Interviewer: What chemical problem does this site pose?

Designer: The target, a bacterial YdhG-like domain-containing protein, mixes aromatic side chains with acidic helices and polar loops. A binder has to cover the greasy parts while finding partners for the polar groups it buries. Every structure and binding effect we discuss is computed, not measured.

Interviewer: The target sequence is: MAEHKWHEEFAALKKIVLSAHLTEETKWGCACFTYNDQNVVLIHGFKEYCALLFFKGSIMHDPENILVQQTANVQAGRQLRFTGLAEIKKQAKVIKDYVEEAIRVEKSGAKVEFKDTNDFPMADEFLQKLDEHPALAEAFYALTPGRQRGYLLHFSSAKQSKTRESRVEKCMPQILAGKGLDD

The starting design, a 69-residue minibinder, is: SDDELVGAFFQMLLTGELSPRRALARYYQMVADRYRRVGVPGLTARQYLRRMRQRGDPRLRAVRAQRAQ

Predicted structure:
Amino acid sequence: MAEHKWHEEFAALKKIVLSAHLTEETKWGCACFTYNDQNVVLIHGFKEYCALLFFKGSIMHDPENILVQQTANVQAGRQLRFTGLAEIKKQAKVIKDYVEEAIRVEKSGAKVEFKDTNDFPMADEFLQKLDEHPALAEAFYALTPGRQRGYLLHFSSAKQSKTRESRVEKCMPQILAGKGLDD
Amino acid sequence: SDDELVGAFFQMLLTGELSPRRALARYYQMVADRYRRVGVPGLTARQYLRRMRQRGDPRLRAVRAQRAQ
């Protein structure tokens, strides 16, 4: 029912976005608007607001200082957020200006350069098992950070894939039991 | 909030910042980190992670469908 909650707002946003000569598609269950087959903006609903998501929002000009970063972990996407139809209608010109800026960025060929995060060294063989076994993922991430790091280093320190696979398979029962590597 | 964690995960996946498997792993890490900071009354960490995996959010369903392909 979340889509129903924002029905009028979605329609108003779509009208504004389409006035800027973008192609409408449905992607990930959302109205997604493209230029030359590249995703430019998407209409999205949240519990407390609806949003335009700009795929390259981090490199757009933001003269009104109204683009929102969802969390510190999001490098590229930025949002315009709205809580009602009246707000969207009042801001229609500003919204269109931002959509046109997003198109300008896309036409320029600019790309967002993603920085390596300080990510954990997760072996692909472990990622595969986490993907195949949701209960394993739940158990692993419920462990303390120290126990998680112990497993990750144990898996990734093996130079051969077959050794990494064997280590993961041998540790799965301990992880599922909520135990660390040396417990 | 829970809704915003799902939104951040969705954005990281859609913009190509992370592969689908790595984006999902990051999502689990963010969910677990939130639980450790603020907790969820009546739930263990494992129960909360399960709930967040099983959310009926269209974004999570769309991501799971993409991974199946």

Each candidate alters the reference, meaning the best design so far. Take glutamate 17 to tyrosine. Binder Glu17, in a loop, hydrogen-bonds to target Gln75, including its backbone, and rests against Phe114.

Designer: It ranks far worse. Tyr17 finds no steady partner, and binder Met12 and Thr15 lose their packing, despite some gains elsewhere. The ring probably cannot reproduce the carboxylate's hydrogen bonds.

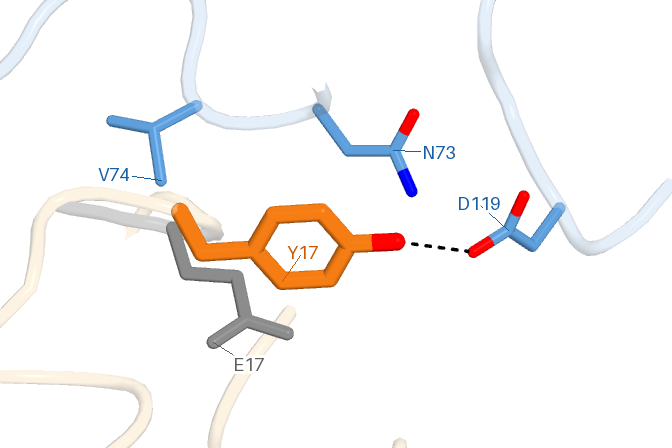
Glutamate 17 to tyrosine near target Asn73, Val74 and Asp119, with the old side chain gray, the new one orange and target residues blue. In every panel, a dashed line is a polar contact in that particular model; some don't hold up in repeat predictions, and the text doesn't count them.

Interviewer: What about glutamate 17 to histidine, facing that same Gln75?

Designer: This is predicted to be strongly deleterious. The complex has no reliable pose, so I can only infer that polarity alone does not replace glutamate's reach and charge.

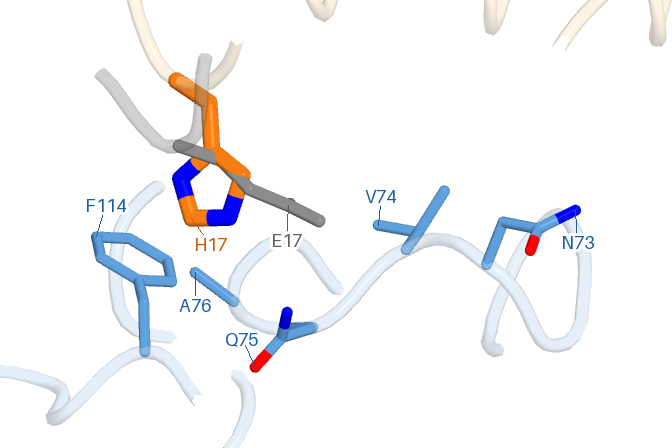
Glutamate 17 to histidine, laid onto the earlier pose near target Gln75 and Phe114.

Interviewer: Consider arginine 36 to phenylalanine. In binder helix 2, Arg36 hydrogen-bonds to the backbone of target Tyr141 and Leu143 and touches Pro145.

Designer: The candidate ranks much worse. Phe36 lies against target Ala142 and Leu143, but it cannot donate hydrogen bonds, which likely leaves their neighborhood's backbone carbonyls unsatisfied.

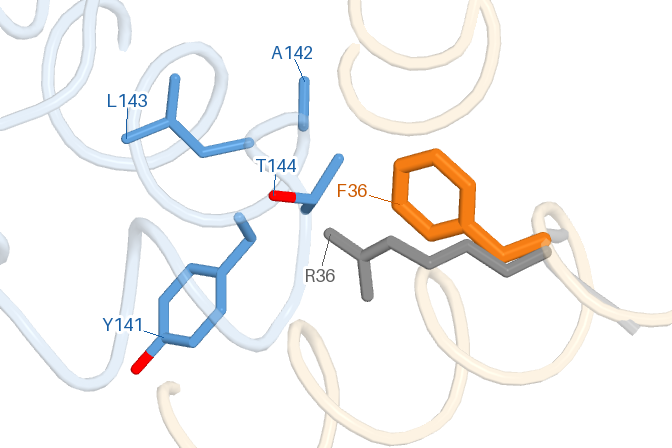
Arginine 36 to phenylalanine beside target Tyr141, Ala142 and Leu143.

Interviewer: And aspartate 3 to serine? Asp3, in binder helix 1, touches target Phe46 and hydrogen-bonds to the Lys47 backbone.

Designer: Predicted binding weakens sharply. Ser3 makes no lasting contact, and binder Met12 and Thr15 lose packing farther along. Aspartate may pin this end of the helix.

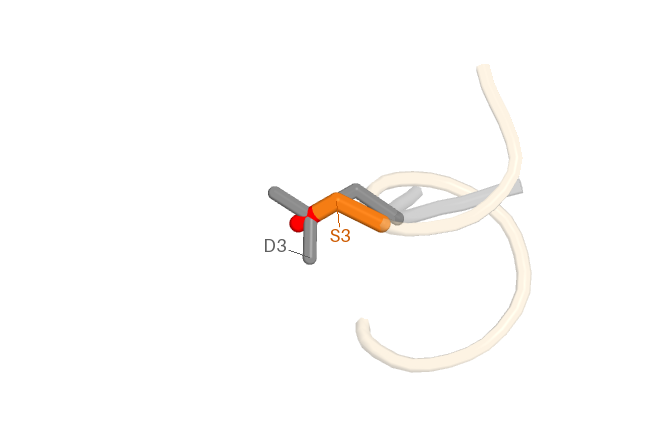
Aspartate 3 to serine, with no target residue close enough to draw.

Interviewer: In that helix, binder Ala8 sits against target Thr71. How does alanine 8 to tyrosine fare?

Designer: It ranks far below the reference. No trustworthy pose emerges; a plausible reading is that a ring cannot fit where a methyl group does.

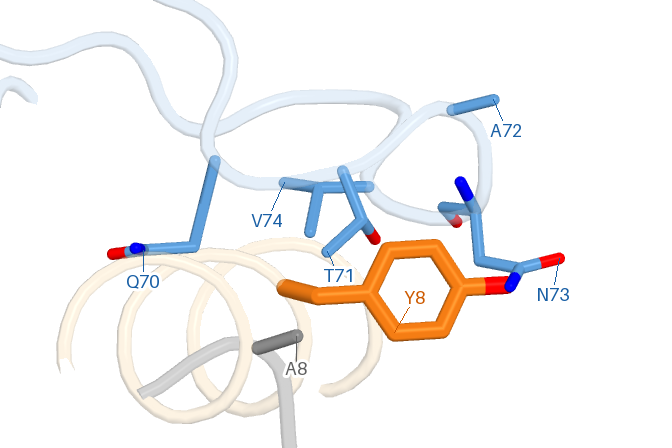
Alanine 8 to tyrosine, laid onto the earlier pose near target Gln70 and Thr71.

Interviewer: Take glutamine 66 to asparagine, in binder helix 3, where Gln66 hydrogen-bonds to target Trp28.

Designer: That is predicted to be about neutral, and the reference stays. The shorter amide only grazes Trp28, suggesting that this hydrogen bond contributes little.

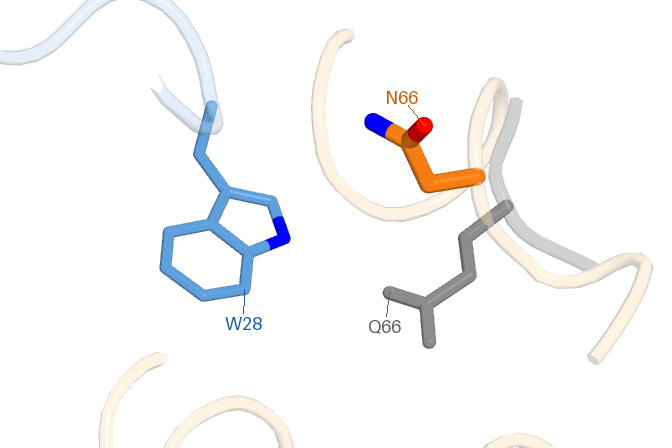
Glutamine 66 to asparagine beside target Trp28.

Interviewer: Binder Gln29, in helix 2, lies against target Tyr141. What does glutamine 29 to methionine do?

Designer: It is predicted to weaken binding greatly. Met29 touches both Tyr141 and target Met122, but the pose shifts, and binder Tyr28, Arg46 and Leu49 lose packing against target Ala137 or Glu138. The local gain seems to cost a broader fit.

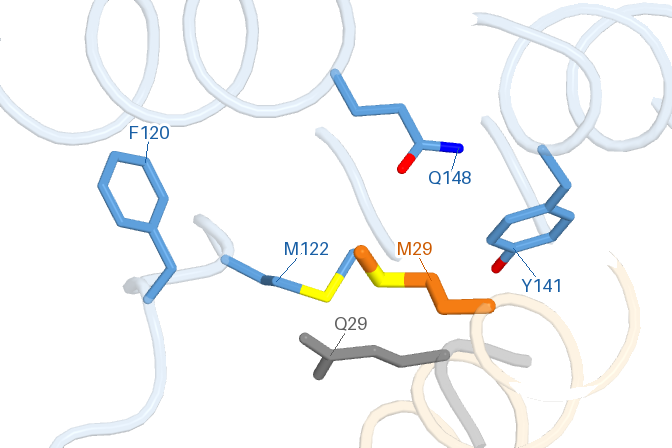
Glutamine 29 to methionine near target Met122 and Tyr141.

Interviewer: Back at the loop that bonds to target Gln75, what about glutamate 17 to proline?

Designer: The ranking drops steeply, with no dependable pose. Proline restricts the backbone, but the simpler inference is that, like tyrosine and histidine, it lacks the flexible carboxylate this spot suits.

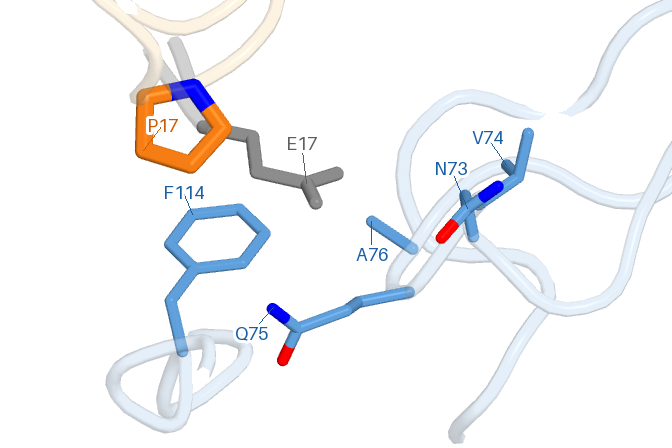
Glutamate 17 to proline, laid onto the earlier pose near target Gln75 and Phe114.

Interviewer: Binder Leu24, in helix 2, only brushes target Asp131. What happens with leucine 24 to alanine?

Designer: It ranks far worse, and the pose becomes uncertain. So faint a contact does not explain that; leucine may support the binder's own fold.

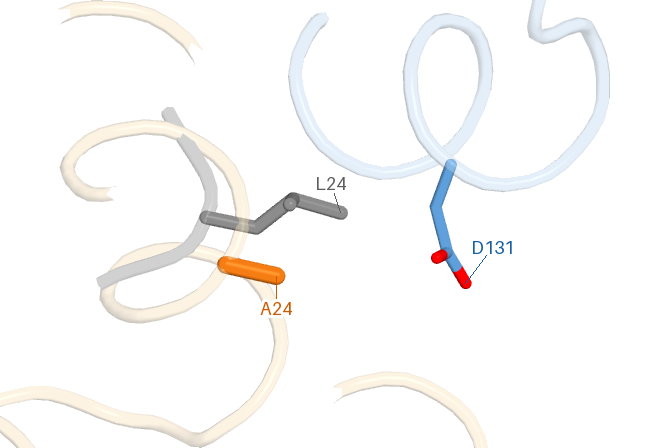
Leucine 24 to alanine, laid onto the earlier pose near target Asp131.

Interviewer: And glycine 7 to tyrosine? Gly7, in binder helix 1, lightly touches target Phe46 and Gln70.

Designer: The prediction is strongly deleterious, without a credible pose. Having no side chain probably lets the helix lie close to the target here.

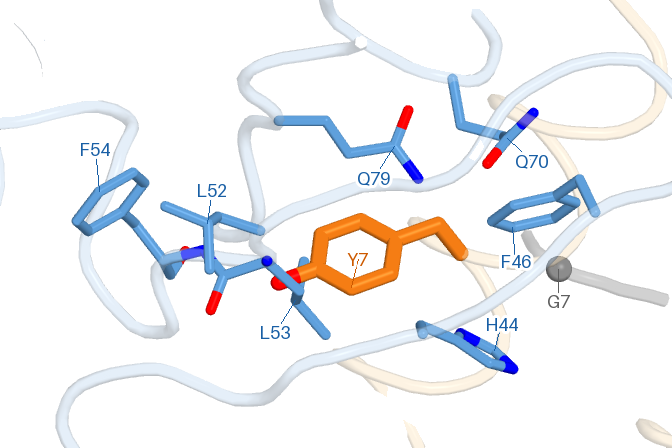
Glycine 7 to tyrosine, laid onto the earlier pose near target Phe46, Leu53 and Gln70.

Interviewer: Consider methionine 12 to arginine, also in helix 1, where Met12 meets target Asn73.

Designer: This ranks much worse. The model cannot place the binder with confidence, so it is only a guess that arginine fails to replace methionine's nonpolar packing.

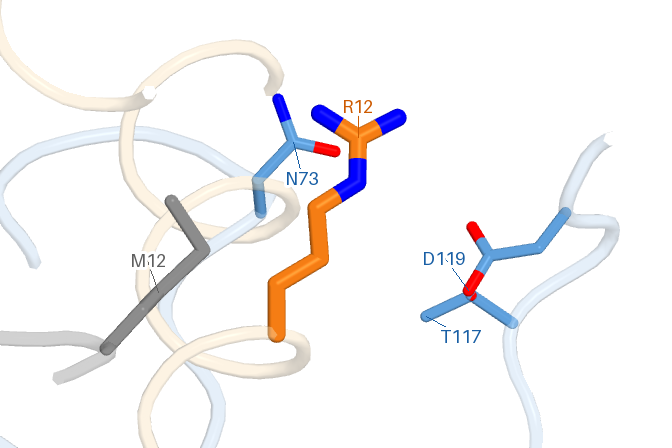
Methionine 12 to arginine, laid onto the earlier pose near target Asn73, Thr117 and Asp119.

Interviewer: Binder Arg67, near the end of helix 3, forms a salt bridge with target Asp131. What about arginine 67 to isoleucine?

Designer: The ranking is essentially unchanged, so we keep the reference. Ile67 hardly reaches Asp131. The bridge may be dispensable because binder Arg21 also pairs with that aspartate.

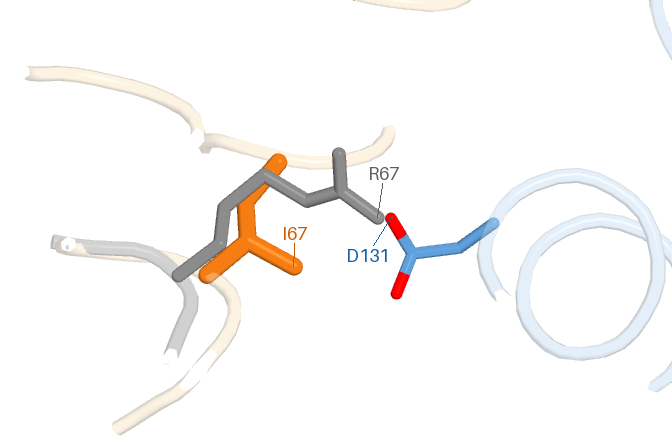
Arginine 67 to isoleucine beside target Asp131.

Interviewer: Arginine 36 to lysine keeps the charge facing the backbone of target Tyr141 and Leu143. How does it compare?

Designer: It is predicted to weaken binding substantially. Lys36 retains only the Leu143 hydrogen bond, and binder Arg26 loses its salt bridge to target Asp119. Together with phenylalanine, this suggests the site needs arginine's broad guanidinium group, which can span neighboring carbonyls.

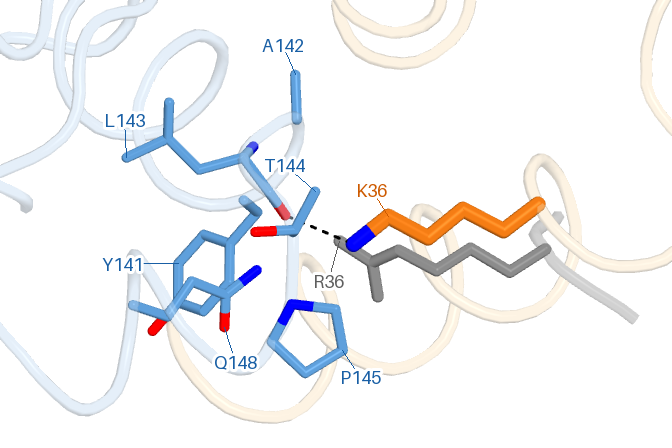
Arginine 36 to lysine near target Tyr141, Leu143 and Pro145.

Interviewer: Take leucine 14 to isoleucine. In binder helix 1, Leu14 nestles against target Trp28 and Phe55.

Designer: It ranks better and becomes the reference. Ile14 touches the same rings, so the contacts do not explain the gain; its branching may fit them more snugly.

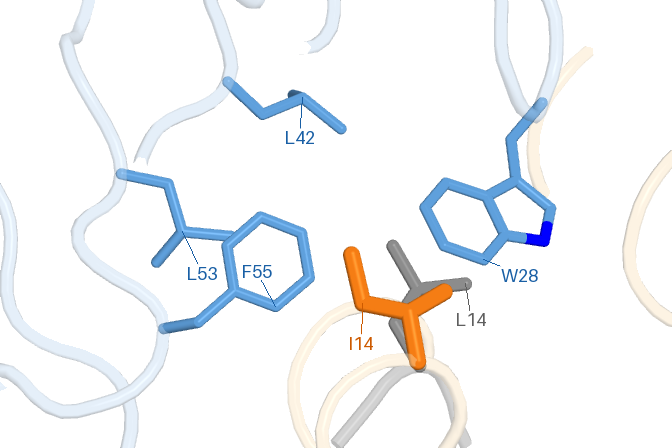
Leucine 14 to isoleucine among target Trp28, Leu42, Leu53 and Phe55.

Interviewer: With Ile14 in place, what about methionine 12 to serine, at the position that started against target Asn73?

Designer: That falls far behind in the ranking. Ser12 has no steady contact. Neither it nor arginine offers a long, uncharged side chain, which may be what matters.

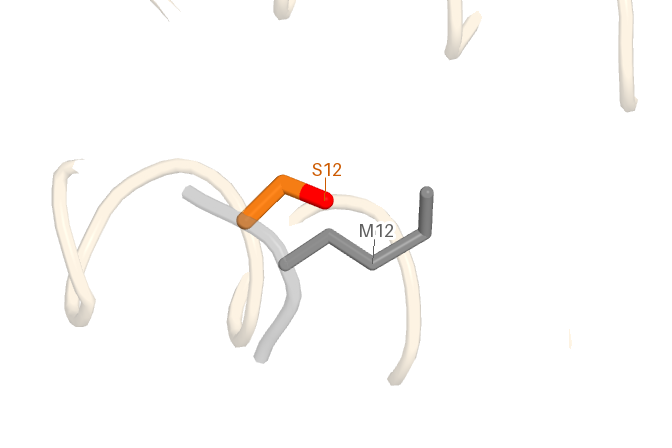
Methionine 12 to serine, with no target residue close enough to draw.

Interviewer: And arginine 59 to tyrosine? In the present reference, Arg59 of binder helix 3 just skims target Gly45 and Phe46.

Designer: The substitution is predicted to be beneficial and is carried forward. Tyr59 makes no steady target contact, and binder Arg26 loses a hydrogen bond to target Thr117, so the contacts leave this gain unexplained.

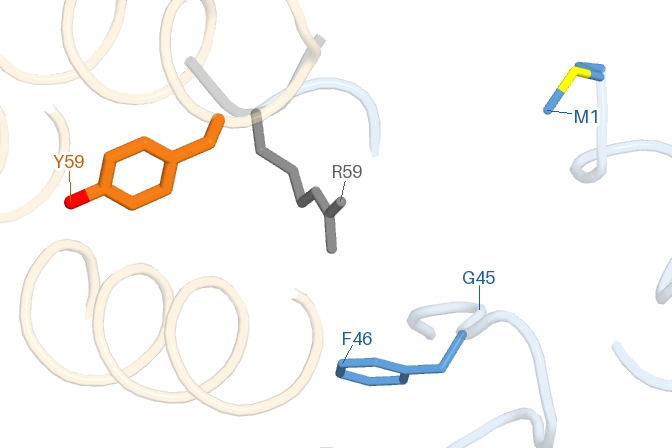
Arginine 59 to tyrosine near target Gly45 and Phe46.

Interviewer: Binder Val40 sits in a loop with no regular target contact. What does valine 40 to alanine do?

Designer: It is predicted to strengthen binding, and joins Ile14 and Tyr59 in the reference. Ala40 also stays clear of the target, but binder Tyr59 now packs against target His44. Perhaps the smaller residue lets the helices settle differently.

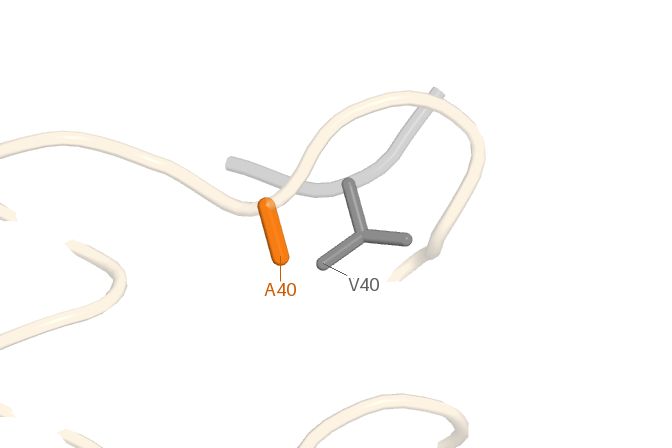
Valine 40 to alanine, with no target residue close enough to draw.

Interviewer: Consider alanine 25 to tryptophan. Ala25, in binder helix 2, touches target Met122, and its backbone hydrogen-bonds to Tyr141.

Designer: It ranks far worse. Trp25 lies against Tyr141 but loses the hydrogen bond and Met122. Although some contacts appear elsewhere, binder Asp3 and Glu4 let go of target Phe46, Lys47 and Tyr49. The bulky ring likely pushes the binder out of register.

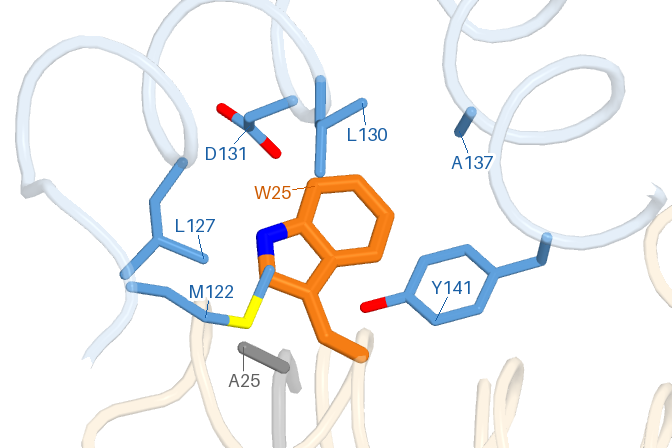
Alanine 25 to tryptophan near target Met122, Leu127 and Tyr141.

Interviewer: Which design comes out best overall?

Designer: The one combining leucine 14 to isoleucine, arginine 59 to tyrosine and valine 40 to alanine. It ranks far better than the start, with a confidently predicted interface. Its sequence is: SDDELVGAFFQMLITGELSPRRALARYYQMVADRYRRVGAPGLTARQYLRRMRQRGDPYLRAVRAQRAQ

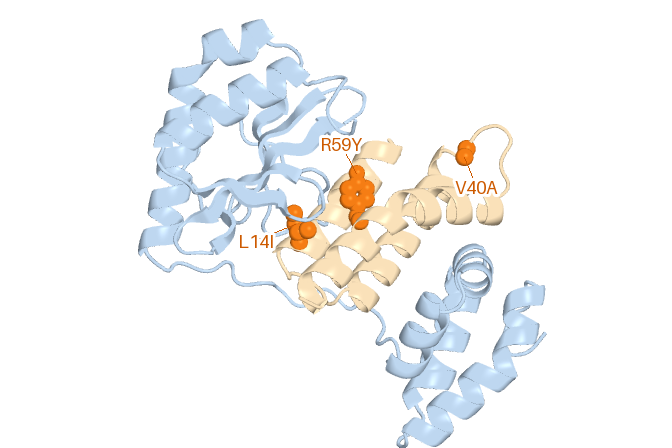
The final complex, with the target pale blue, the binder pale orange and the substituted side chains as orange spheres.

Interviewer: So what does this target want from a binder?

Designer: The predictions favor nonpolar packing held in place by precise polar contacts. Binder Phe10 and Ile14 cover the patch around target Trp28, while binder Tyr28, Gln29 and Leu49 gather around target Tyr141. The polar anchors appear to be Asp3 at the target's Lys47 backbone, Glu17 at its Gln75, and Arg36 at its Tyr141 and Leu143 backbone.

They also favor keeping Met12 and Leu24 and adopting Tyr59 and Ala40, for less certain reasons, while binder positions 66 and 67 tolerate the changes tried. They argue against large rings at binder positions 7, 8 and 25, against methionine at 29, and against replacing the polar anchors, even with a residue as similar as lysine is to arginine.